# Nanobody substitutions at the surface of a DUF2283 protein

The surface covered by this nanobody consists of β-strands and adjoining loops, where aromatic and aliphatic side chains lie among charged ones. It belongs to a DUF2283 domain-containing protein from Candidatus Woesearchaeota.

Target sequence: MMKITYDKDADAAYIYLAEPSRKSKKTKEVKKHIILDFDEEGILIGVEVLYASKHLPKETLVKAEKLVV

Starting nanobody: QVQLQESGGGLVQPGGSLRLSCAASGFDFSVSWMSWVRQAPGEGREWVSDIGGSGGKTFYADSVKGRFTIARDNVKNTLYLLMDSLKSDDTAVYYCARQTFRNLGGGGDNYLHWGQGTQVTVSS

Folding the sequences together gives this model.
């Protein structure tokens, strides 16, 4: 199930492309403020977006789940 | 060029206290999750704590909860670890690291950036 979380206080979003329990083994910042996570097989499993209000569509952020601590 | 430079380590007696600092540059510190990670001799890396960009969200490993406090100063681009009630088991090299969302709570071991580490030795 694809899931998007948004931390409004930090303006950061995370897009889960695989189950949250699936472990990240390699992480790469491909652009300033865009970070990719890969599993041990090299499969893209998530995307972190910093300054998300500037880099993601507003409708995406409205639908995102709030990050709970 | 990203730089994370830890300081404040040293030799302390059991029950003692230390404050670690980490000076950060080369990335947008104030929006980044930051972490402390430690490594004892001959052991794997152990996640210690996370702090969110605003400083309001924190996570701690069970082994340090109640004794350690993570903090940040976004004006000085500095991360801190306040360590109280130190035990011999806390002896390790402590690393400052730039954390990712997926690793929060110690879920993984791939951090975006690492510091060089500062040695903390707790010895009677």
């Amino acid at each position: 199930m694809m899931k998007i979380t948004y931390d409004k206080d930090a303006d950061a979003a995370y897009i889960y492309l695989a189950e949250p329990s699936r472990k990240s083994k390699k992480t790469k910042e491909v652009k300033k403020h865009i970070i990719l996570d890969f599993d041990e097989e090299g499969i893209l499993i998530g995307v972190e977006v910093l300054y998300a209000s500037k880099h993601l569509p507003k409708e995406t952020l409205v639908k995102a789940e709030k990050l709970v601590v | 060029q990203v730089q994370l430079q830890e300081s404040g380590g040293g030799l302390v007696q059991p029950g003692g206290s230390l404050r670690l600092s980490c000076a950060a540059s080369g990335f947008d510190f104030s929006v980044s999750w930051m972490s402390w990670v430690r490594q004892a001799p001959g052991e794997g890396r152990e996640w210690v704590s996370d702090i969110g960009g605003s400083g309001g969200k924190t996570f701690y490993a069970d082994s340090v909860k109640g004794r350690f406090t993570i903090a940040r100063d976004n004006v000085k681009n500095t991360l801190y670890l306040l360590m109280d009630s130190l035990k011999s088991d806390d002896t390790a090299v402590y690393y400052c690291a730039r954390q990712t969302f997926r690793n929060l709570g110690g879920g993984g071991d791939n951090y975006l950036h690492w510091g060089q580490g500062t040695q903390v030795t707790v010895s009677s």

Every structure and effect on binding described here comes from computation rather than experiment. Numbering is sequential along each chain and follows no antibody scheme. All substitutions are in the binder, and each mutant is compared with the baseline, the best design so far.

## 1. Positions 98 and 107

CDR3 changes from R to S at position 98 and G to I at position 107. The starting design cannot be placed reliably on the target, so its contacts are unknown. The pair is predicted to be damaging, and no dependable structure explains why.

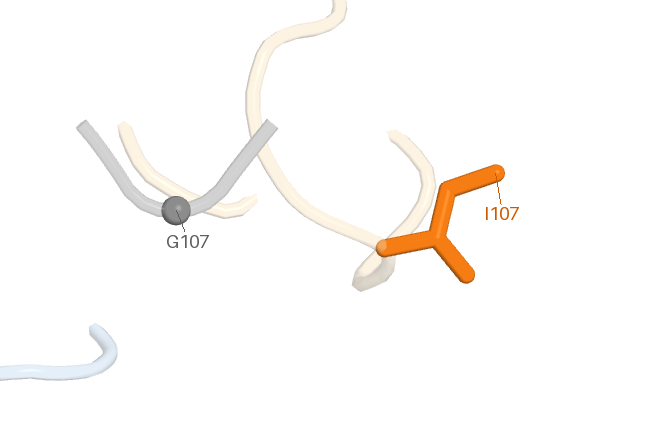
G to I at position 107, with old side chains gray and new ones orange; target residues, otherwise blue, are too distant to appear. These views use one predicted model apiece and draw its polar contacts as dashes; the text follows the consensus of the predictions, so the two can differ.

## 2. Positions 57 and 98

This mutant takes K to S at position 57, in CDR2, and R to K at position 98. It is predicted to diminish binding. Its placement remains uncertain, leaving the cause open.

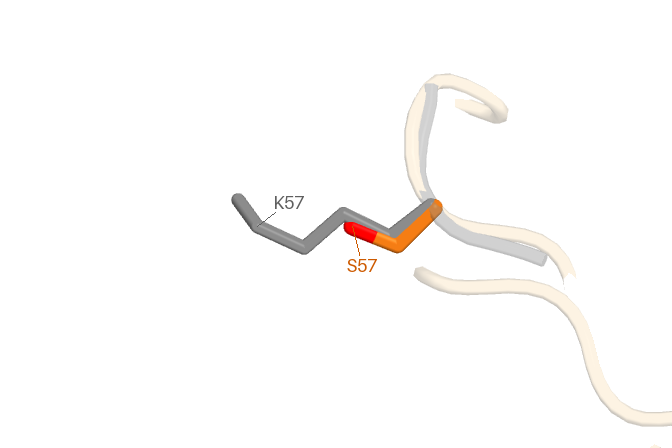
K to S at position 57, with no target residue near enough to draw.

## 3. Positions 54, 59 and 102

The substitutions are S to D at position 54, F to Y at position 59 and R to S at position 102. They are predicted to be tolerated, without gain, and are not kept. D54 grazes target D9 and A10, Y59 rests on target V69, and S102 meets target Y14 and hydrogen-bonds to D37.

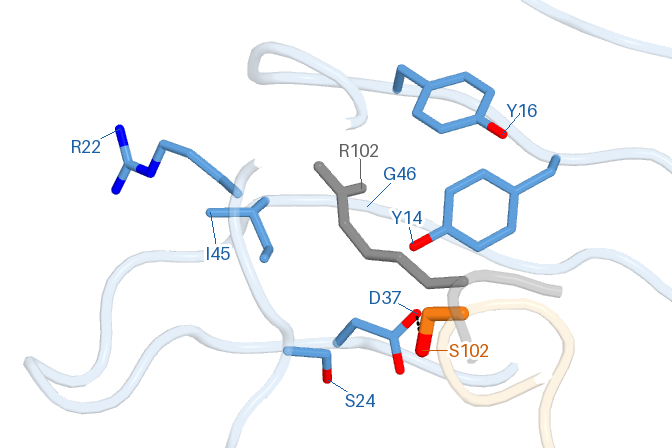
R to S at position 102, near target Y14, Y16 and D37.

## 4. Positions 31, 98 and 112

V to M at position 31, in CDR1, joins R to V at position 98 and L to W at position 112. Predicted binding diminishes, with no reliable pose. Every mutant replacing R98 so far does worse, hinting that this arginine matters.

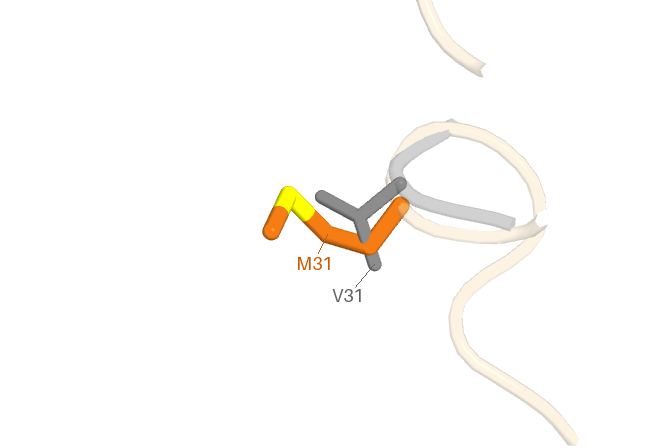
V to M at position 31, with no target residue within range.

## 5. Positions 101 and 102

Two CDR3 neighbours change: F to M at position 101 and R to W at position 102. Together they are predicted to boost binding greatly, and this mutant becomes the baseline.

M101 lies against target A13, Y14 and E48, its backbone hydrogen-bonding to E48. W102 spreads across target Y14, Y16, I45, G46 and the loop from A18 to S24, bonding to the backbone of R22. A flexible methionine beside a broad ring plausibly anchors CDR3, though this comparison cannot divide the credit.

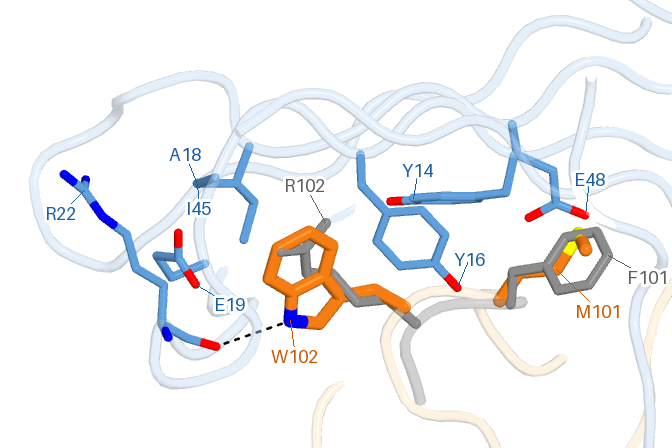
F to M at position 101 and R to W at position 102, among target Y14, Y16, R22 and E48.

## 6. Positions 59 and 112

F to Y at position 59 alters a contact with target V69, and L to R at position 112 replaces a leucine lying on target T27, K28 and I35. The combination is predicted to be severely damaging, and the pose becomes uncertain. Arginine may suit nonpolar packing beside a lysine poorly.

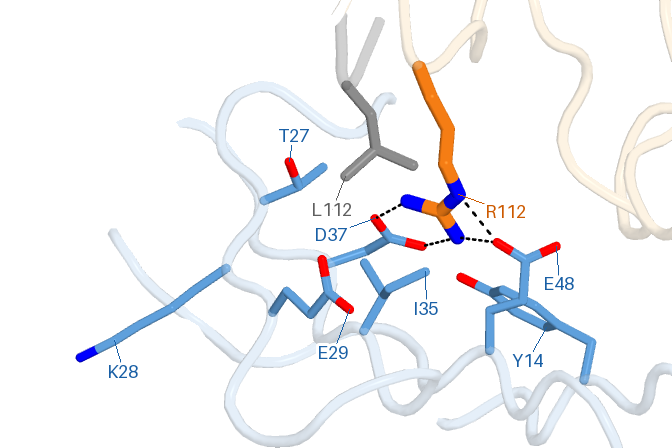
L to R at position 112, near target T27, K28 and I35.

## 7. Positions 57 and 102

K to E at position 57 reverses a charge paired with target D7 and D9, while W to R at position 102 replaces the ring covering target Y14 and Y16. The mutant is predicted to diminish binding. R102 still contacts both tyrosines and hydrogen-bonds to target backbone, whereas E57 faces two aspartates. Repulsion is therefore the likelier cause.

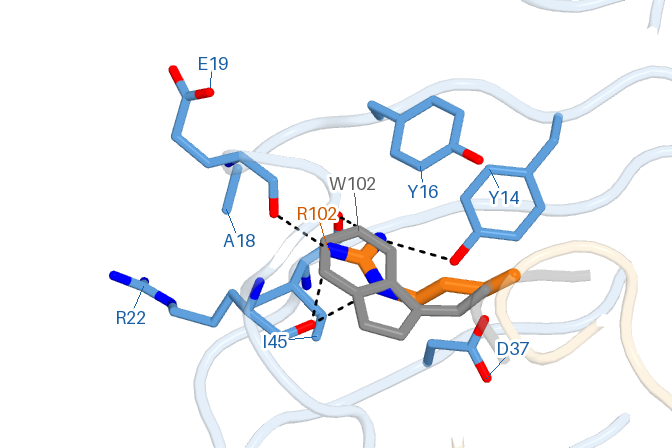
W to R at position 102, among target Y14, Y16, D37 and I45.

## 8. Positions 101 and 102

M to W at position 101 and W to I at position 102 replace two residues touching target Y14. Predicted binding diminishes sharply, and no trustworthy pose remains. Tryptophan may crowd the methionine's site, while isoleucine lacks the former ring's reach and hydrogen-bond donor.

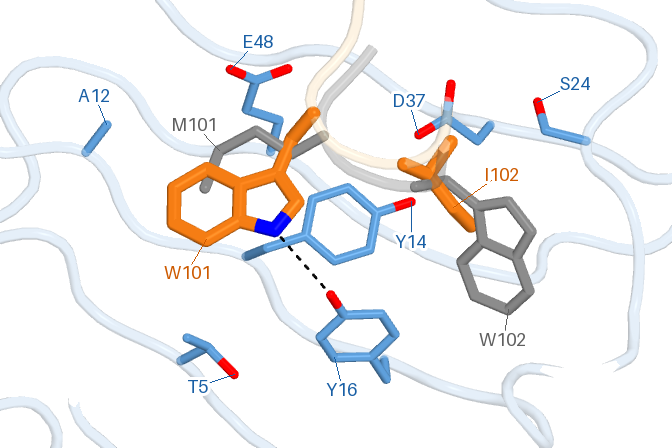
M to W at position 101 and W to I at position 102, near target Y14, Y16 and E48.

## 9. Positions 30, 57 and 112

This mutant carries S to I at position 30, K to L at position 57 and L to S at position 112. The old residues respectively brush target Y51, pair with D7 and D9, and cover T27, K28 and I35. The set is predicted to be very damaging. New contacts cannot be assigned, but leucine cannot form salt bridges and serine offers little nonpolar surface.

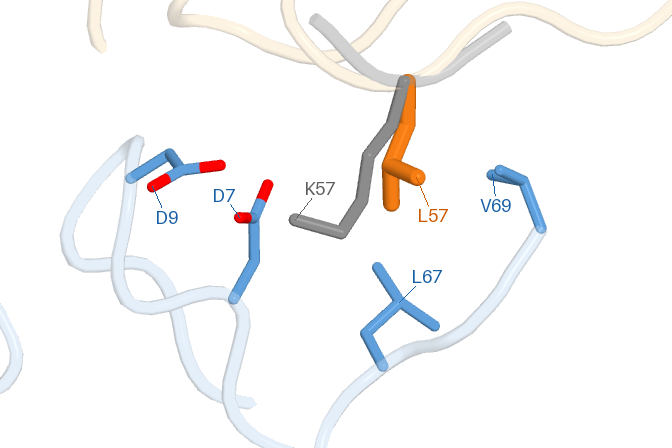
K to L at position 57, overlaid on the baseline pose beside target D7, D9, L67 and V69.

## 10. Positions 33, 101 and 102

W to A at position 33 removes a ring touching target L67, while M to F at position 101 and W to R at position 102 alter the pair on target Y14. This is predicted to diminish binding greatly. A33 makes no lasting contact, F101 shifts toward target A10, A12 and L50, and R102 stays on Y14. Binder K57 and F59 also lose target D9 and V69, suggesting that this flank loosens.

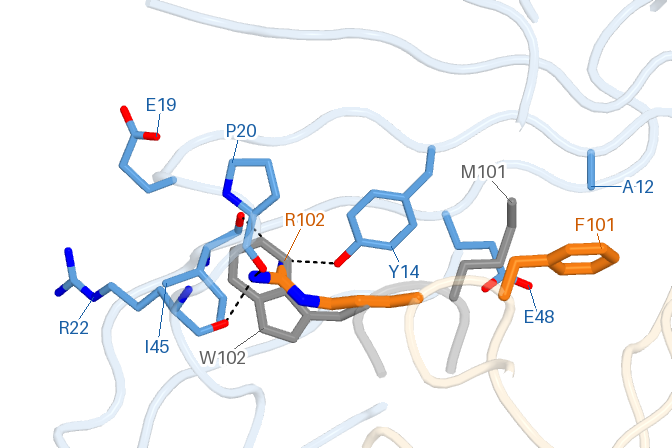
M to F at position 101 and W to R at position 102, near target A12, Y14 and E48.

## 11. Positions 30, 98 and 110

S to L at position 30, beside target Y51, accompanies R to V at position 98 and N to T at position 110. In the baseline, R98 forms a salt bridge with target E29, and N110 hydrogen-bonds to target S24 and T27. The predicted damage is large, with no dependable pose. Losing the charge pair is a plausible contributor, consistent with the earlier replacements of R98, although even lysine fares poorly in mutant 2.

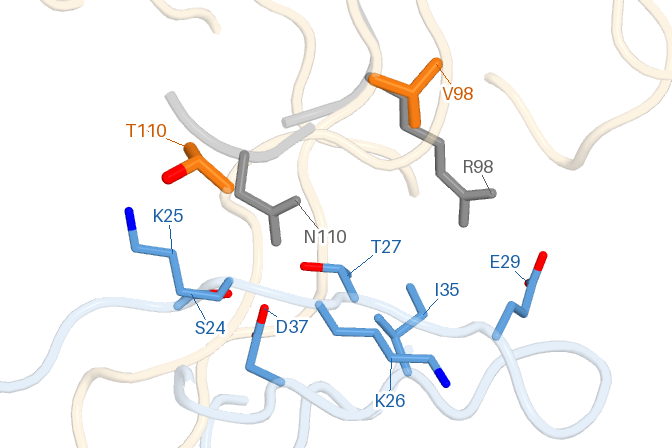
R to V at position 98 and N to T at position 110, overlaid on the baseline pose near target S24, T27 and E29.

## 12. Positions 33 and 102

W to A at position 33 and W to R at position 102 remove the rings on target L67 and Y14. The pair is predicted to be damaging. A33 loses steady contact and K57 again releases target D9, while R102 bonds to target backbone. Mutant 10 differs only by having F101 and fares worse, which argues for methionine there.

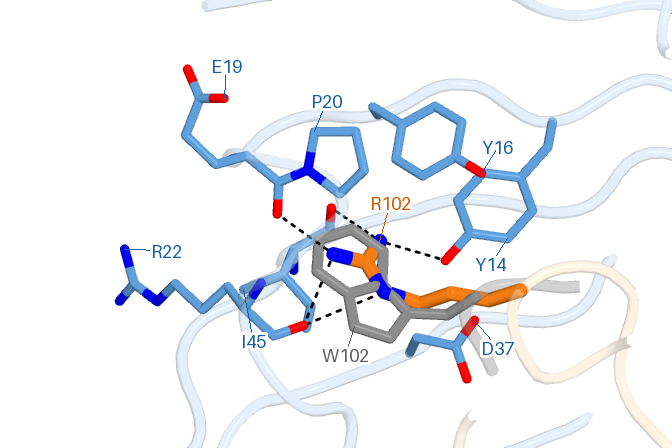
W to R at position 102, beside target Y14, E19, R22 and I45.

## 13. Positions 54, 100 and 107

S to M at position 54, T to Y at position 100 and G to E at position 107 all add bulk. S54 touches target D9 and A10, T100 hydrogen-bonds to target D37, and the G107 backbone bonds to target K23. Binding is predicted to diminish steeply, and the placement becomes unclear. Crowding or reduced loop flexibility could be responsible.

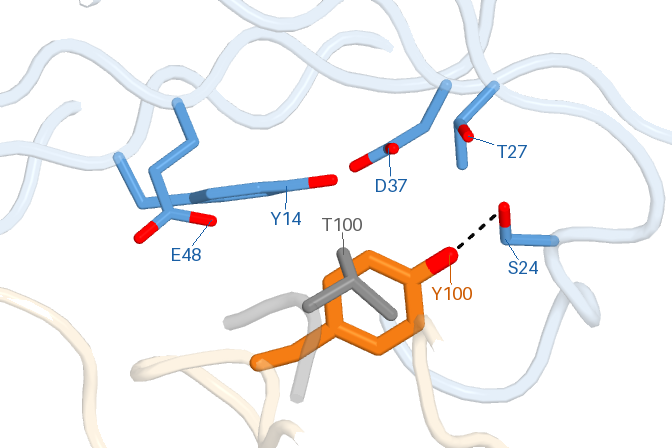
T to Y at position 100, near target Y14, T27 and D37.

## 14. Positions 30 and 33

CDR1 takes S to R at position 30, which grazes target Y51, and W to Y at position 33, which rests on target L67. The pair is predicted to be advantageous and is carried forward.

Y33 keeps the L67 contact and adds a hydrogen bond to target D7, while binder M101 gains target A12. R30 has no stable partner, so the likelier contributor is tyrosine, whose hydroxyl suits an acidic neighbour while its ring preserves packing.

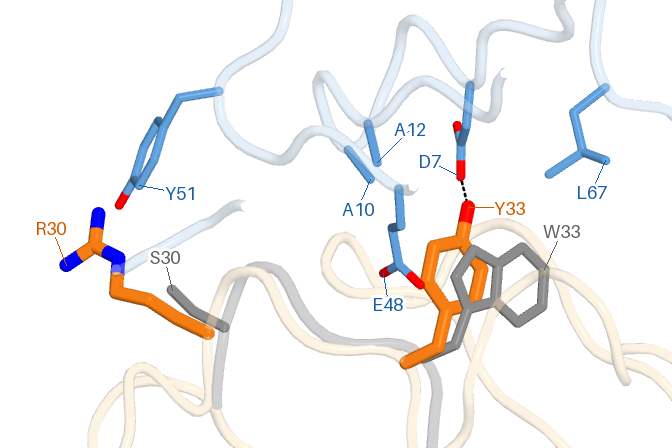
S to R at position 30 and W to Y at position 33, with target D7, Y51 and L67.

## 15. Positions 31 and 59

V to L at position 31 enlarges a residue on target L50 and Y51, and F to Y at position 59 adds a hydroxyl beside target V69. Both are conservative, yet together they are predicted to be highly damaging. L31 keeps its partners, but Y59 leaves V69. Binder D28, S54 and K57 also lose contacts, a disturbance that apparently outweighs a new salt bridge from binder D109 to target K25.

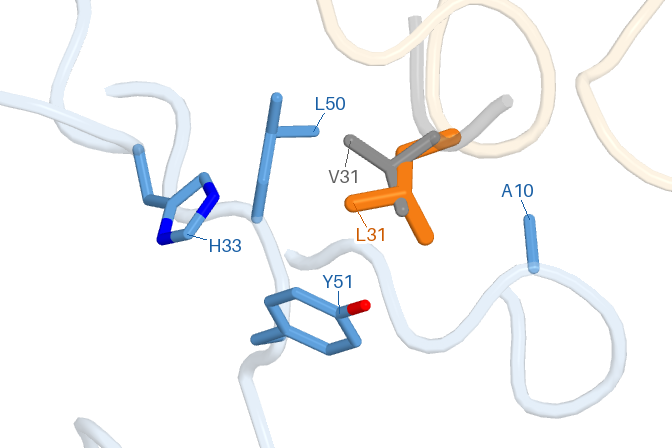
V to L at position 31, beside target A10, H33, L50 and Y51.

## 16. Positions 31 and 103

V to L at position 31, on target L50 and Y51, now accompanies N to D at position 103, which skims target S24. Predicted binding diminishes greatly, without a reliable pose. Both leucine-bearing mutants suffer, suggesting limited room, although neither isolates that substitution.

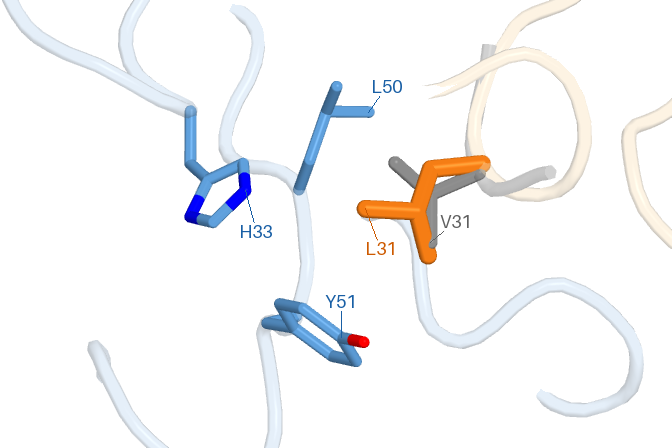
V to L at position 31, near target H33, L50 and Y51.

## 17. Positions 101 and 110

M to Y at position 101 changes the residue on target A12, A13, Y14 and E48, and N to H at position 110 changes one bonded to target S24. The mutant is predicted to be strongly damaging and cannot be placed with confidence. Rigid aromatic rings may fit position 101 less well than methionine.

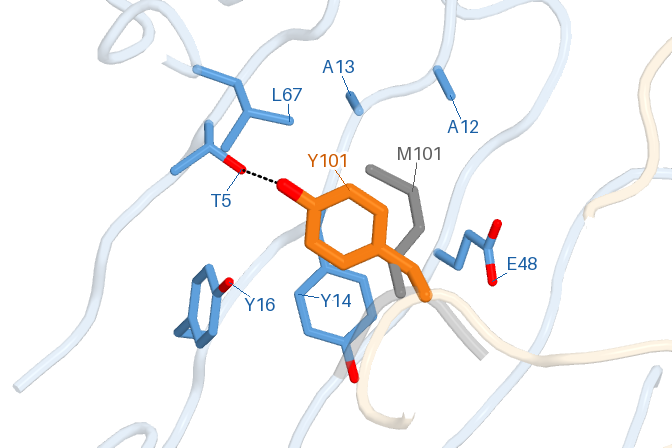
M to Y at position 101, among target A12, A13, Y14 and E48.

## 18. Positions 54, 102 and 110

The substitutions are S to N at position 54, W to R at position 102 and N to Q at position 110. The old residues respectively touch target D9 and A10, the patch around Y14, and S24 and K25. The combination is predicted to boost binding and becomes the baseline.

Each new residue hydrogen-bonds to target backbone: N54 to A10, R102 to E19, R22 and I45, and Q110 to K25. R102 also bonds to target Y14, and binder R30 reaches target Y51, although binder T100 loses target D37. Arginine makes similar contacts in mutants 7, 10 and 12, so the accompanying substitutions probably explain the different outcomes.

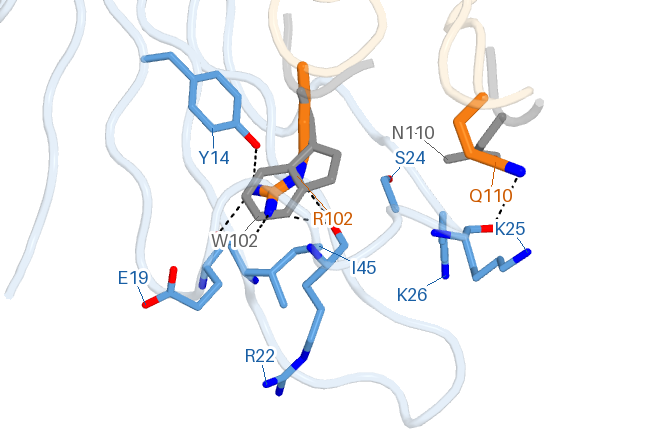
W to R at position 102 and N to Q at position 110, with target Y14, E19, R22, K25 and I45.

## 19. Positions 32 and 54

S to I at position 32 enlarges a residue just reaching target L50, and N to T at position 54 replaces the amide bonded to target A10. Severe damage to binding is predicted. I32 settles against L50, but T54 has no steady partner, and binder R30, Y33 and R98 lose contacts with target Y51, A12 and E29. The branched side chains may unsettle the surrounding loops.

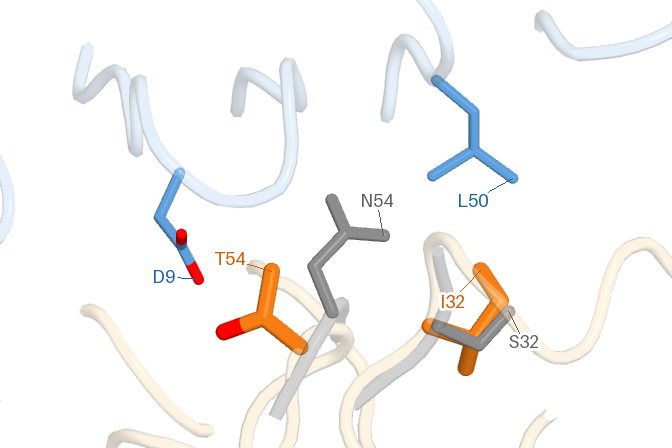
S to I at position 32 and N to T at position 54, near target D9 and L50.

## What the predictions favor

The best design is mutant 18, predicted to bind far better than the start, from which it differs by R30, Y33, N54, M101 and Q110.

Final nanobody: QVQLQESGGGLVQPGGSLRLSCAASGFDFRVSYMSWVRQAPGEGREWVSDIGGNGGKTFYADSVKGRFTIARDNVKNTLYLLMDSLKSDDTAVYYCARQTMRNLGGGGDQYLHWGQGTQVTVSS

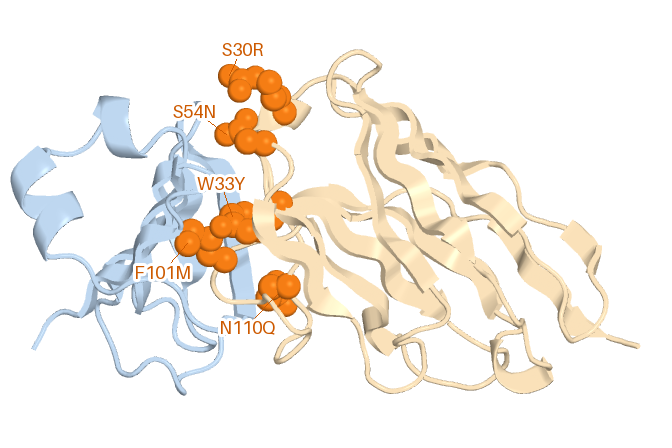
The final complex, with the target pale blue, the binder pale orange and side chains differing from the start as orange spheres.

In CDR3, the predictions favor a flexible, nonpolar methionine at position 101, over target A12 to Y14. Beside it belongs a large hydrogen-bond donor at 102, arginine or tryptophan, covering target Y14 and Y16 and reaching the adjoining loop. Binder R98 pairs with target E29, while amides at 54 and 110 engage target backbone. The target's acidic D7 and D9 suit lysine at 57, supported by tyrosine at 33. Binder V31, F59 and L112 supply nonpolar packing on target L50, V69 and I35.

The predictions disfavor a negative charge at 57, replacement of R98, aromatic rings at 101, alanine at 33, extra bulk at 31 and polar residues at 112. Because the substitutions come in groups, most of these preferences remain inferences.